# Minibinder design against a mycobacterial acyl-CoA dehydrogenase/oxidase N-terminal domain-containing protein

Target sequence: MKTLMDDEERVIVETAAAFAEKRLAPHALEWDATHHFPVEVMREAAELGMAAIYCREDAGGSGLRRLDGVRIFEQLAIADPVIAAYLSIHNMCAWMIDSYGTEEQRKTWVPQLAPMTAVASYCLTEPGAGSDASALSTRAVRSGPDRTQITCSTASSSSSPAPGSRTCMW

Starting binder: SLTVVLVDKNGNVTEIEFSDELVEKMFGDDDDDDDGIAEAFRDDFEIILRALKKNPGYSPETISTAIQLLDGFNDASS

Folding the sequences together gives this model.
Amino acid sequence: MKTLMDDEERVIVETAAAFAEKRLAPHALEWDATHHFPVEVMREAAELGMAAIYCREDAGGSGLRRLDGVRIFEQLAIADPVIAAYLSIHNMCAWMIDSYGTEEQRKTWVPQLAPMTAVASYCLTEPGAGSDASALSTRAVRSGPDRTQITCSTASSSSSPAPGSRTCMW
Amino acid sequence: SLTVVLVDKNGNVTEIEFSDELVEKMFGDDDDDDDGIAEAFRDDFEIILRALKKNPGYSPETISTAIQLLDGFNDASS
């Protein structure tokens, strides 16, 4: 397919590039060095429509296409691939709720995820632990200045470490 | 299974578990309803992973955490 951009696609790329250059690149290493989760800047990205890119518009998503999302993340990753990673996980979680959640979950959460007044991440239950959920434990630990950061860990009981423990941060 | 963890503005935590059946549907070749969005996320994550590996200025802990988040999804989707 010929990679021809129309006016809408051009505006999307330009908006993402300007945001990344102005708001992400100047602070990227400072946020890393201080272990700061810059939720305020991620909410700025959300105001530009970058937090629920693929979610349907009736619940507050941007309703954008696959290529639009790729172009946004290309620009964000050039400036700060760590923030791009966190934002992409938030986007994926919002999309999963929009597309595979109940209508109640969708209407409750997508309106909060699109502006990033709520923040999302995920944890996986390790398949090697079998189907018994009691063999794995996952907990969310709120942290950070606004209590918006989550560290998720799974731990197994026993004298042997089990695979599947995971810590997630936003 | 995959659990989405949500933190609202007041710090309240909610979890939404997606069954193995739904997770498989997200990654399966039956994703016509989503216009290939699961595949779009794989492309998105690949771009970001490549950038993370090129950028040695970040602390190893930060890079490892970000890679682990993206690889966790890719492993689940393979």
């Amino acid at each position: 397919m010929k990679t021809l951009m129309d006016d809408e696609e051009r505006v999307i790329v330009e908006t993402a590039a300007a945001f990344a250059e102005k708001r992400l690149a100047p602070h990227a290493l400072e946020w890393d060095a201080t272990h700061h989760f810059p939720v305020e800047v991620m909410r700025e990205a959300a105001e530009l429509g970058m937090a629920a890119i693929y979610c349907r518009e009736d619940a507050g998503g941007s309703g954008l296409r696959r290529l639009d999302g790729v172009r946004i993340f290309e620009q964000l990753a050039i400036a700060d691939p760590v923030i791009a990673a966190y934002l992409s996980i938030h986007n994926m979680c919002a999309w999963m709720i929009d597309s595979y959640g109940t209508e109640e979950q969708r209407k409750t959460w997508v309106p909060q995820l699109a502006p990033m007044t709520a923040v999302a991440s995920y944890c996986l239950t390790e398949p090697g632990a079998g189907s018994d959920a009691s063999a794995l434990s996952t907990r969310a630990v709120r942290s950070g200045p606004d209590r918006t950061q989550i560290t998720c860990s799974t731990a197994s009981s026993s004298s042997s470490p089990a695979p599947g423990s995971r810590t997630c941060m936003w | 299974s995959l659990t989405v963890v949500l933190v609202d503005k007041n710090g309240n935590v909610t979890e939404i578990e997606f069954s193995d059946e739904l997770v498989e549907k997200m990654f399966g070749d039956d994703d016509d309803d989503d216009d290939g969005i699961a595949e779009a996320f794989r492309d998105d994550f690949e771009i970001i992973l490549r950038a993370l590996k090129k950028n040695p200025g970040y602390s190893p802990e930060t890079i490892s955490t970000a890679i682990q988040l993206l690889d966790g999804f890719n492993d689940a989707s393979s």

All structures and binding outcomes here are computed predictions, with no measurements behind them.

## 1. Binder positions 5, 63 and 73

The first candidate has threonine in place of Val5, phenylalanine in place of Ile63 and leucine in place of Phe73. Val5 pairs its backbone with target Ser121 and touches target Ile150. Ile63 grazes target Val82, and Phe73 lies against target Met92 and Tyr122.

Binding is predicted to be on par with the starting binder, which remains the working design. Thr5 keeps the backbone pairing, Phe63 finds no lasting partner and Leu73 retains only target Met92. The strand probably tolerates threonine because it shares valine's branched shape.

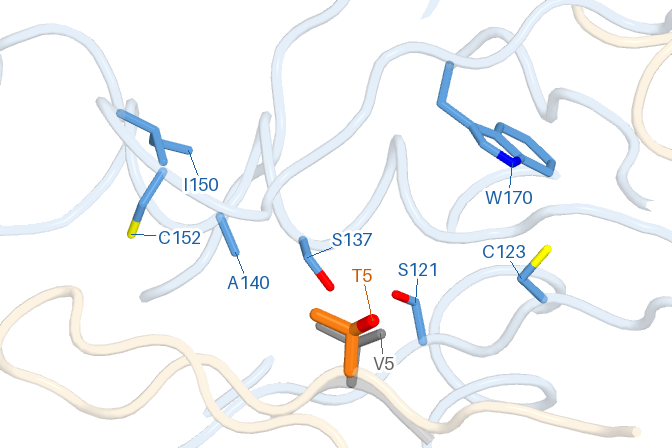
Threonine in place of binder Val5 near target Ser121 and Ile150, with the old side chain gray, the new one orange and target residues blue. Only one of the repeated predictions is pictured each time, with dashes for its possible hydrogen bonds; the text follows the consensus of the predictions, so the two can differ.

## 2. Binder positions 18, 36 and 52

This candidate puts arginine in place of Phe18, leucine in place of Gly36 and arginine in place of Leu52. Phe18 rests on target Met96, Ile97 and Tyr100, Gly36 skims target Arg66, and Leu52 covers target Pro81 and Val82.

In the model it sticks far worse than the working design and is dropped. Leu36 gains a backbone hydrogen bond to target Arg66, but both arginines largely abandon their patches. Charged groups likely make poor cover for these nonpolar surfaces.

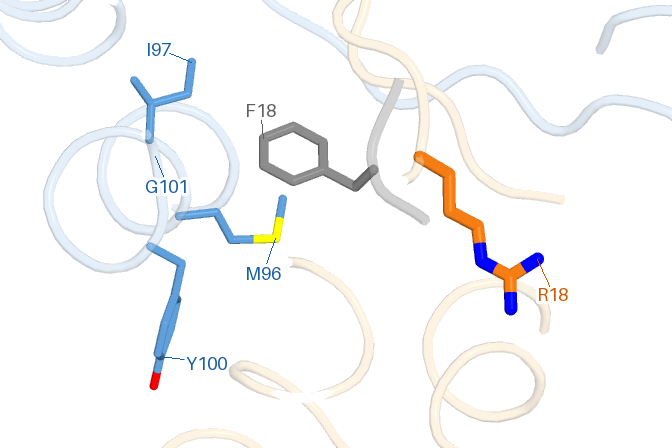
Arginine in place of binder Phe18, with target Met96, Ile97 and Tyr100.

## 3. Binder positions 6, 39 and 44

Here arginine stands in place of Leu6, phenylalanine in place of Glu39 and arginine in place of Asp44. Leu6 nestles among target Ile97, Trp109, Leu113 and Ala120. Glu39 forms a salt bridge with target Arg66, while Asp44 hydrogen-bonds to target Tyr54.

Introduced together, the mutations are a large predicted setback and are discarded. No reliable bound arrangement emerges, so new contacts cannot be described. Plausible causes are a charge in a greasy pocket and the loss of acids near target Arg66.

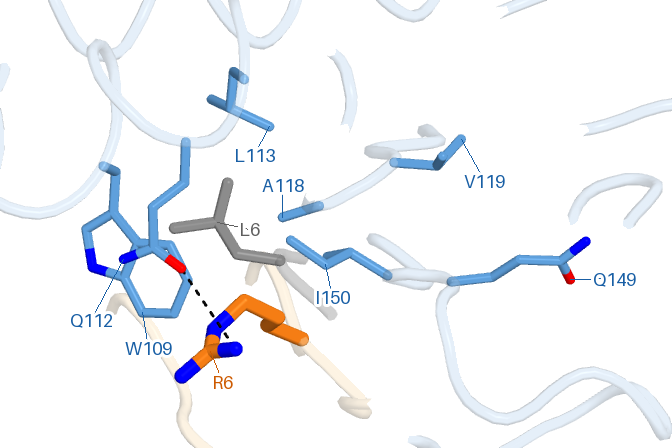
Arginine in place of binder Leu6, with target Trp109, Gln112 and Leu113.

## 4. Binder positions 1, 9 and 72

The mutations are glycine in place of Ser1, glutamate in place of Lys9 and glutamate in place of Gly72. Ser1 and Lys9 pair backbones with target Thr125 and Thr117 respectively, and Gly72 only brushes target Tyr122 and Leu124.

The computed outcome is an improvement, and this candidate becomes the working design. Both pairings persist, Gly1 adds hydrogen bonding to target Thr125, and Glu72 stays peripheral. Binder Asn55 now reaches target Pro81. A better-seated strand end may help, but no single mutation can take the credit.

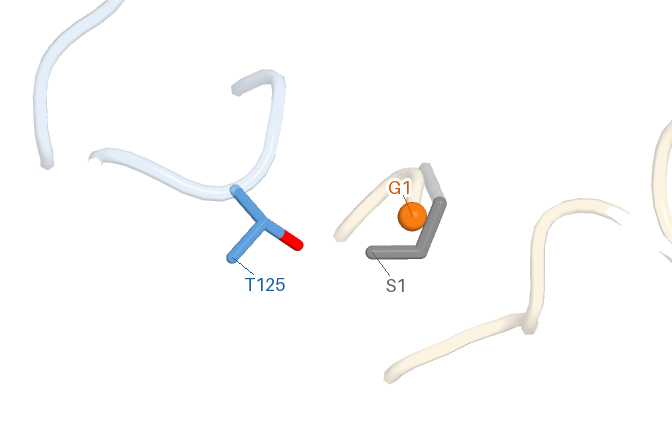
Glycine in place of binder Ser1, beside target Thr125.

## 5. Binder positions 1, 58 and 62

Next come histidine in place of Gly1, tryptophan in place of Tyr58 and arginine in place of Thr62. Gly1 bonds to target Thr125. Tyr58 sits among target Ala28, Leu29, Asp32, Pro81 and Val82 and hydrogen-bonds to target Asp80, while Thr62 hydrogen-bonds to target Asp32.

In short, predicted binding is much worse, so the working design stands. His1 keeps only the backbone pairing, Trp58 occupies the same patch without the Asp80 bond, and Arg62 loses the Asp32 bond. The bulkier side chains may fit poorly, even where arginine's charge looks complementary.

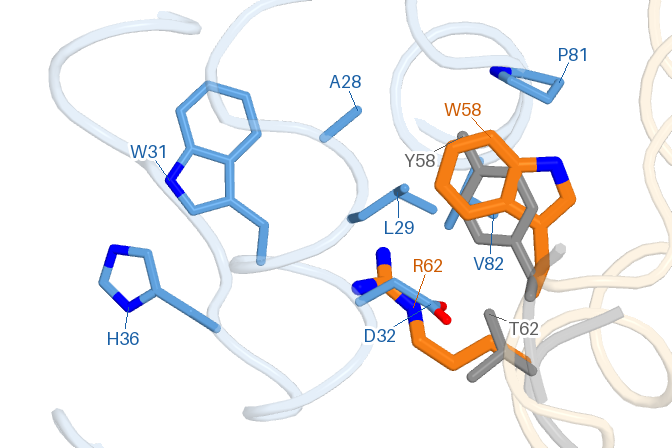
Tryptophan in place of binder Tyr58 and arginine in place of binder Thr62, with target Leu29, Asp32 and Val82.

## 6. Binder positions 41, 65 and 69

This candidate carries isoleucine in place of Phe41, serine in place of Thr65 and threonine in place of Leu69. Phe41 contacts target Tyr54, Asn91, Met92 and Trp95. Thr65 grazes target Tyr86, and Leu69 lies on target Tyr86, Ile89 and Tyr122.

Predicted affinity stays at the working design's baseline, and nothing is carried forward. Ile41 keeps its partners except target Asn91, suggesting that a ring is optional here. Ser65 has no steady contact, and Thr69 loses the packing but retains a backbone hydrogen bond to target Tyr122.

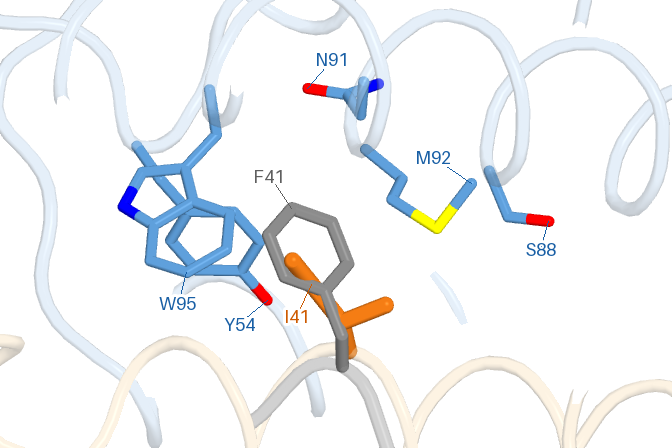
Isoleucine in place of binder Phe41, with target Tyr54, Met92 and Trp95.

## 7. Binder positions 9, 16 and 47

The binder receives proline in place of Glu9, alanine in place of Ile16 and lysine in place of Ile47. Glu9 pairs with the backbone of target Thr117, Ile16 touches target Ile97 and Gln105, and Ile47 leans on target Glu74.

It is expected to bind about as tightly as the working design, which is kept. Pro9 rests against target Thr117 without the backbone bond, Ala16 meets target Trp109, and Lys47 just reaches target Val70. The original contacts appear dispensable, perhaps because neighboring strand residues repack.

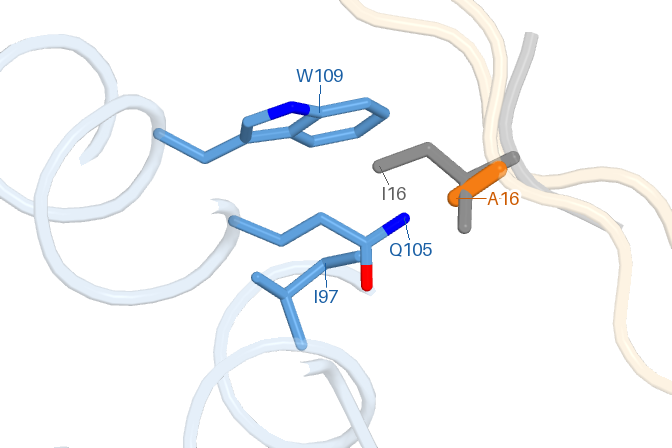
Alanine in place of binder Ile16, with target Ile97, Gln105 and Trp109.

## 8. Binder positions 4, 10 and 69

This candidate has arginine in place of Val4, tryptophan in place of Asn10 and tryptophan in place of Leu69. Val4 packs against target Cys93 and Met96, Asn10 has no regular partner, and Leu69 touches target Tyr86, Ile89 and Tyr122.

The modelled binder holds on far less well than the working design and is set aside. Arg4 and Trp10 make no stable contact, while Trp69 spreads onto target Leu124, Cys168 and Met169. The binder shifts and loses backbone pairing with target Cys123 and Thr125. A charge on the strand's nonpolar face, or tryptophan's bulk, may dislodge it.

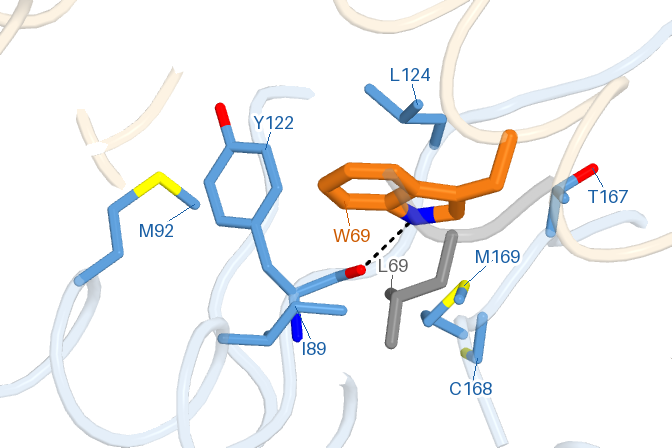
Tryptophan in place of binder Leu69, with target Ile89, Tyr122, Leu124 and Met169.

## 9. Binder positions 16, 39 and 55

Methionine goes in place of Ile16, lysine in place of Glu39 and leucine in place of Asn55. Ile16 contacts target Ile97 and Gln105, Glu39 pairs with target Arg66, and Asn55 touches target Pro81.

In this binder the combination is a predicted setback, and it is not retained. Met16 and Leu55 keep the same partners, whereas Lys39 brings a positive charge close to target Arg66. Trading attraction for repulsion is the likeliest explanation, although binder Phe18 also slips off target Ile97 and Tyr100.

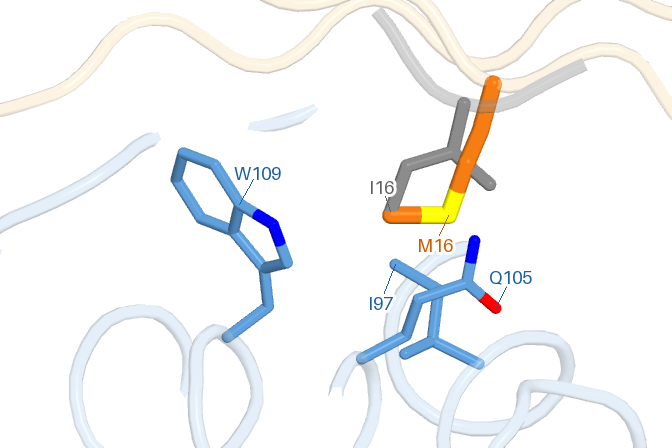
Methionine in place of binder Ile16, with target Ile97, Gln105 and Trp109.

## 10. Binder positions 18, 39 and 57

The mutations are leucine in place of Phe18, aspartate in place of Glu39 and serine in place of Gly57. Phe18 spans target Met96, Ile97 and Tyr100, Glu39 bridges to target Arg66, and Gly57 skims target Leu29.

The computed result is a heavy loss of binding, leaving the working design unchanged. Ser57 settles on target Leu29, but Leu18 reaches only target Met96 and Asp39 scarcely meets target Arg66. Size likely matters as well as chemistry: leucine covers less than phenylalanine, and aspartate is shorter than glutamate.

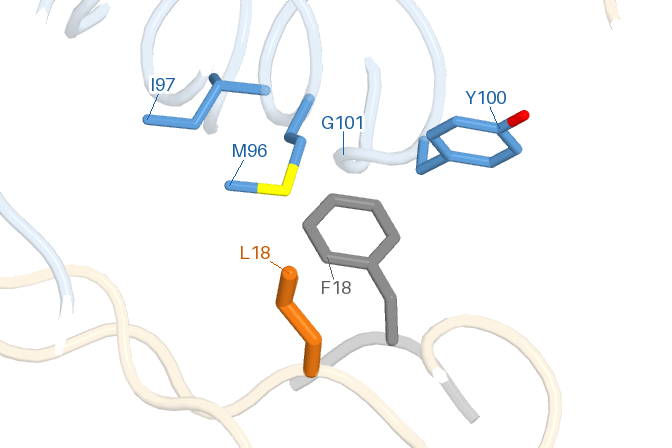
Leucine in place of binder Phe18, with target Met96, Ile97 and Tyr100.

## 11. Binder positions 7, 44 and 72

Here glutamate stands in place of Val7, threonine in place of Asp44 and leucine in place of Glu72. Val7 pairs backbones with target Val119 and touches target Ile150. Asp44 hydrogen-bonds to target Tyr54 and Val70, and Glu72 brushes target Tyr122 and Leu124.

In a word, the prediction is neutral, and the working design stays. Glu7 preserves the backbone pairing, Thr44 retains only packing on target Phe73, and Leu72 settles onto target Tyr122 and Leu124. Either the lost contacts matter little or the added packing offsets them.

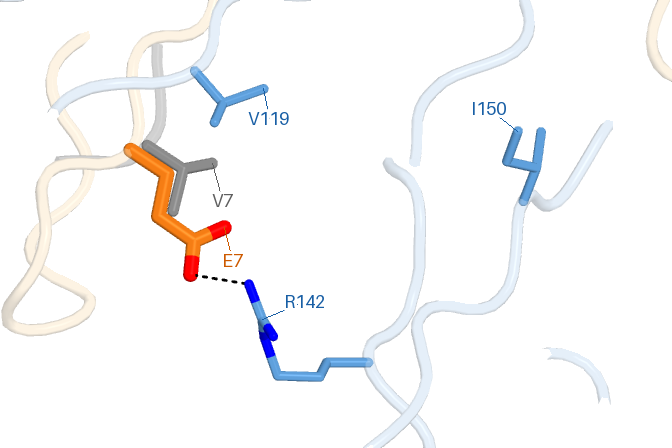
Glutamate in place of binder Val7, with target Val119, Arg142 and Ile150.

## 12. Binder positions 27, 63 and 72

This candidate puts histidine in place of Phe27, lysine in place of Ile63 and lysine in place of Glu72. Phe27 lies on target Met92 and Trp95. Ile63 is in only faint contact with target Val82, as is Glu72 with target Tyr122 and Leu124.

Relative to the working design, the mutations lower predicted affinity and are left behind. Lys72 touches target Leu124, while His27 and Lys63 have no lasting partners. Histidine is probably too polar to replace phenylalanine on this surface, though the lysines may contribute.

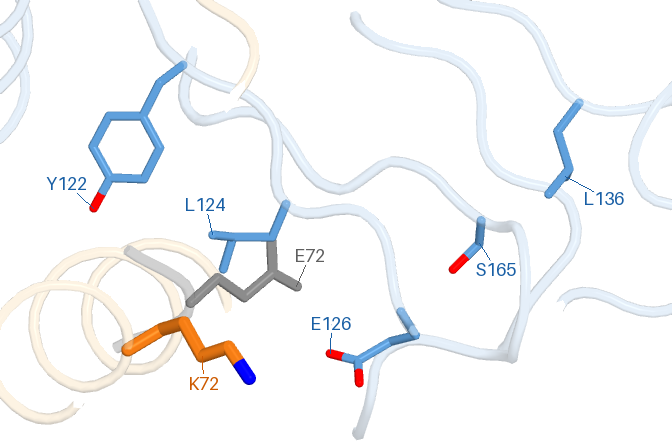
Lysine in place of binder Glu72, with target Tyr122, Leu124 and Glu126.

## 13. Binder positions 26, 51 and 65

The binder takes tryptophan in place of Met26, isoleucine in place of Ala51 and proline in place of Thr65. Met26 contacts target Met96 and Tyr100, Ala51 sits against target Ala77 and Pro81, and Thr65 grazes target Tyr86.

Binding is predicted to be looser, so the working design is kept. Trp26 moves to target Trp95, Ile51 meets target Glu74, Ala77 and Ile78, and Pro65 reaches target Thr167 and Met169. Binder Phe27 leaves target Met92 and Trp95. Added bulk may disturb existing packing, and proline may strain its helix.

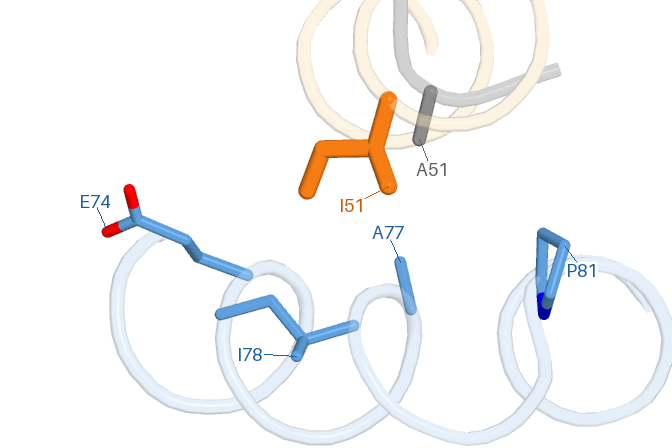
Isoleucine in place of binder Ala51, with target Glu74, Ala77, Ile78 and Pro81.

## 14. Binder positions 41, 58 and 66

This candidate has isoleucine in place of Phe41, phenylalanine in place of Tyr58 and isoleucine in place of Ala66. Phe41 touches target Tyr54, Asn91, Met92 and Trp95. Tyr58 fills the patch around target Leu29 and Val82 and hydrogen-bonds to target Asp80, while Ala66 skims target Ala85.

It is predicted to stick better and becomes the working design. The binder shifts, bringing Ile41 against target Met92 and Tyr122, while Ile66 stays marginal. Phe58 keeps the patch without the hydrogen bond, so ring packing probably matters more than the hydroxyl. Ile41 also appeared in a neutral candidate, and the contacts do not single out a cause.

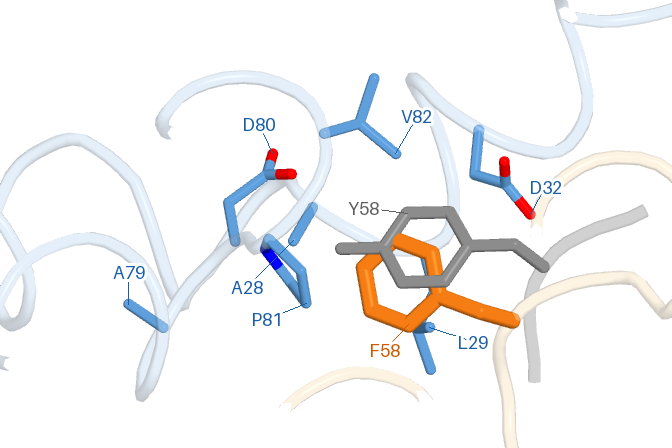
Phenylalanine in place of binder Tyr58, with target Leu29, Asp32, Asp80 and Val82.

## 15. Binder positions 37, 43 and 51

The mutations are proline in place of Ile37, glutamate in place of Asp43 and asparagine in place of Ala51. Ile37 rests on target Trp95, Met96 and Tyr100, Asp43 hardly reaches target Arg66, and Ala51 touches target Ala77 and Pro81.

Together they are a neutral change for modelled binding and are not adopted. The binder shifts again: Pro37 lies on target Tyr54 and Trp95, Glu43 forms a salt bridge with target Arg66, and Asn51 retains only target Ala77. The bridge may compensate for lost packing.

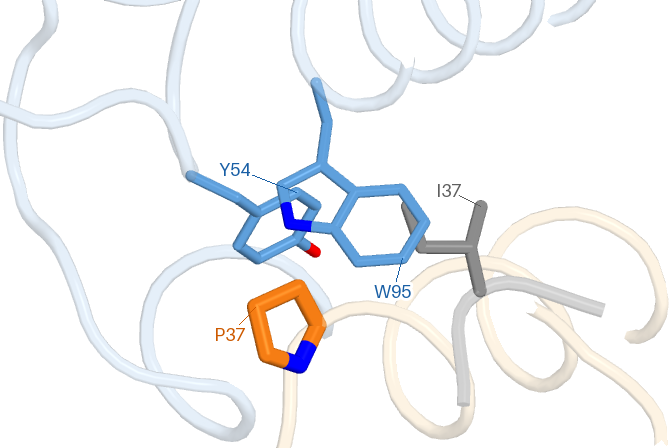
Proline in place of binder Ile37, with target Tyr54 and Trp95 and the old binder overlaid on the new pose.

## The final design and what the target favors

The best design is candidate 14, which also carries the mutations of candidate 4. It has a confidently modelled interface and is predicted to bind far better than the starting binder.

Final binder: GLTVVLVDENGNVTEIEFSDELVEKMFGDDDDDDDGIAEAIRDDFEIILRALKKNPGFSPETISTIIQLLDEFNDASS

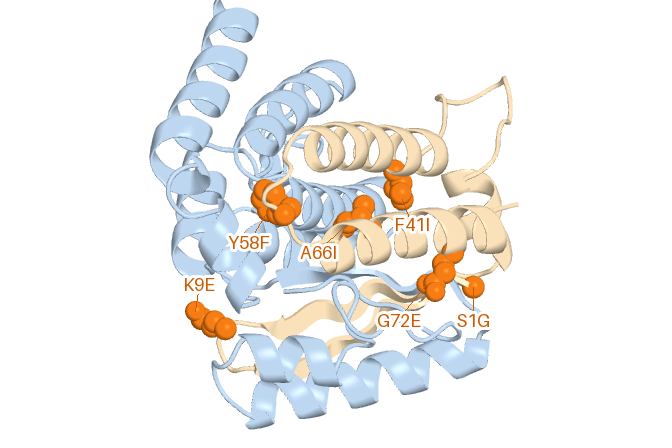
The final complex, with the target pale blue, the binder pale orange and side chains that differ from the start as orange spheres.

The predictions favor a binder strand whose positions 1, 3, 5, 7 and 9 pair with the target backbone from Thr125 to Thr117. Side chains at 5, 7 and 9 can vary, while Leu2, Val4 and Leu6 present a nonpolar face to the target.

They also favor phenylalanine at binder position 18, against target Ile97 and Tyr100, and at 58, around target Leu29 and Val82. Nonpolar side chains suit binder positions 26, 27, 41 and 52, a small one suits 51, and Ser59 and Thr62 supply hydrogen bonds to target Asp32. An acid within reach of target Arg66 is preferred: every candidate replacing binder Glu39 fares worse, although Asp44 makes the salt bridge in the final model.

The predictions disfavor arginine on nonpolar patches, positive charge beside target Arg66, and tryptophan at binder positions 26, 58 and 69. Because the mutations always came in groups, each of these preferences is an inference.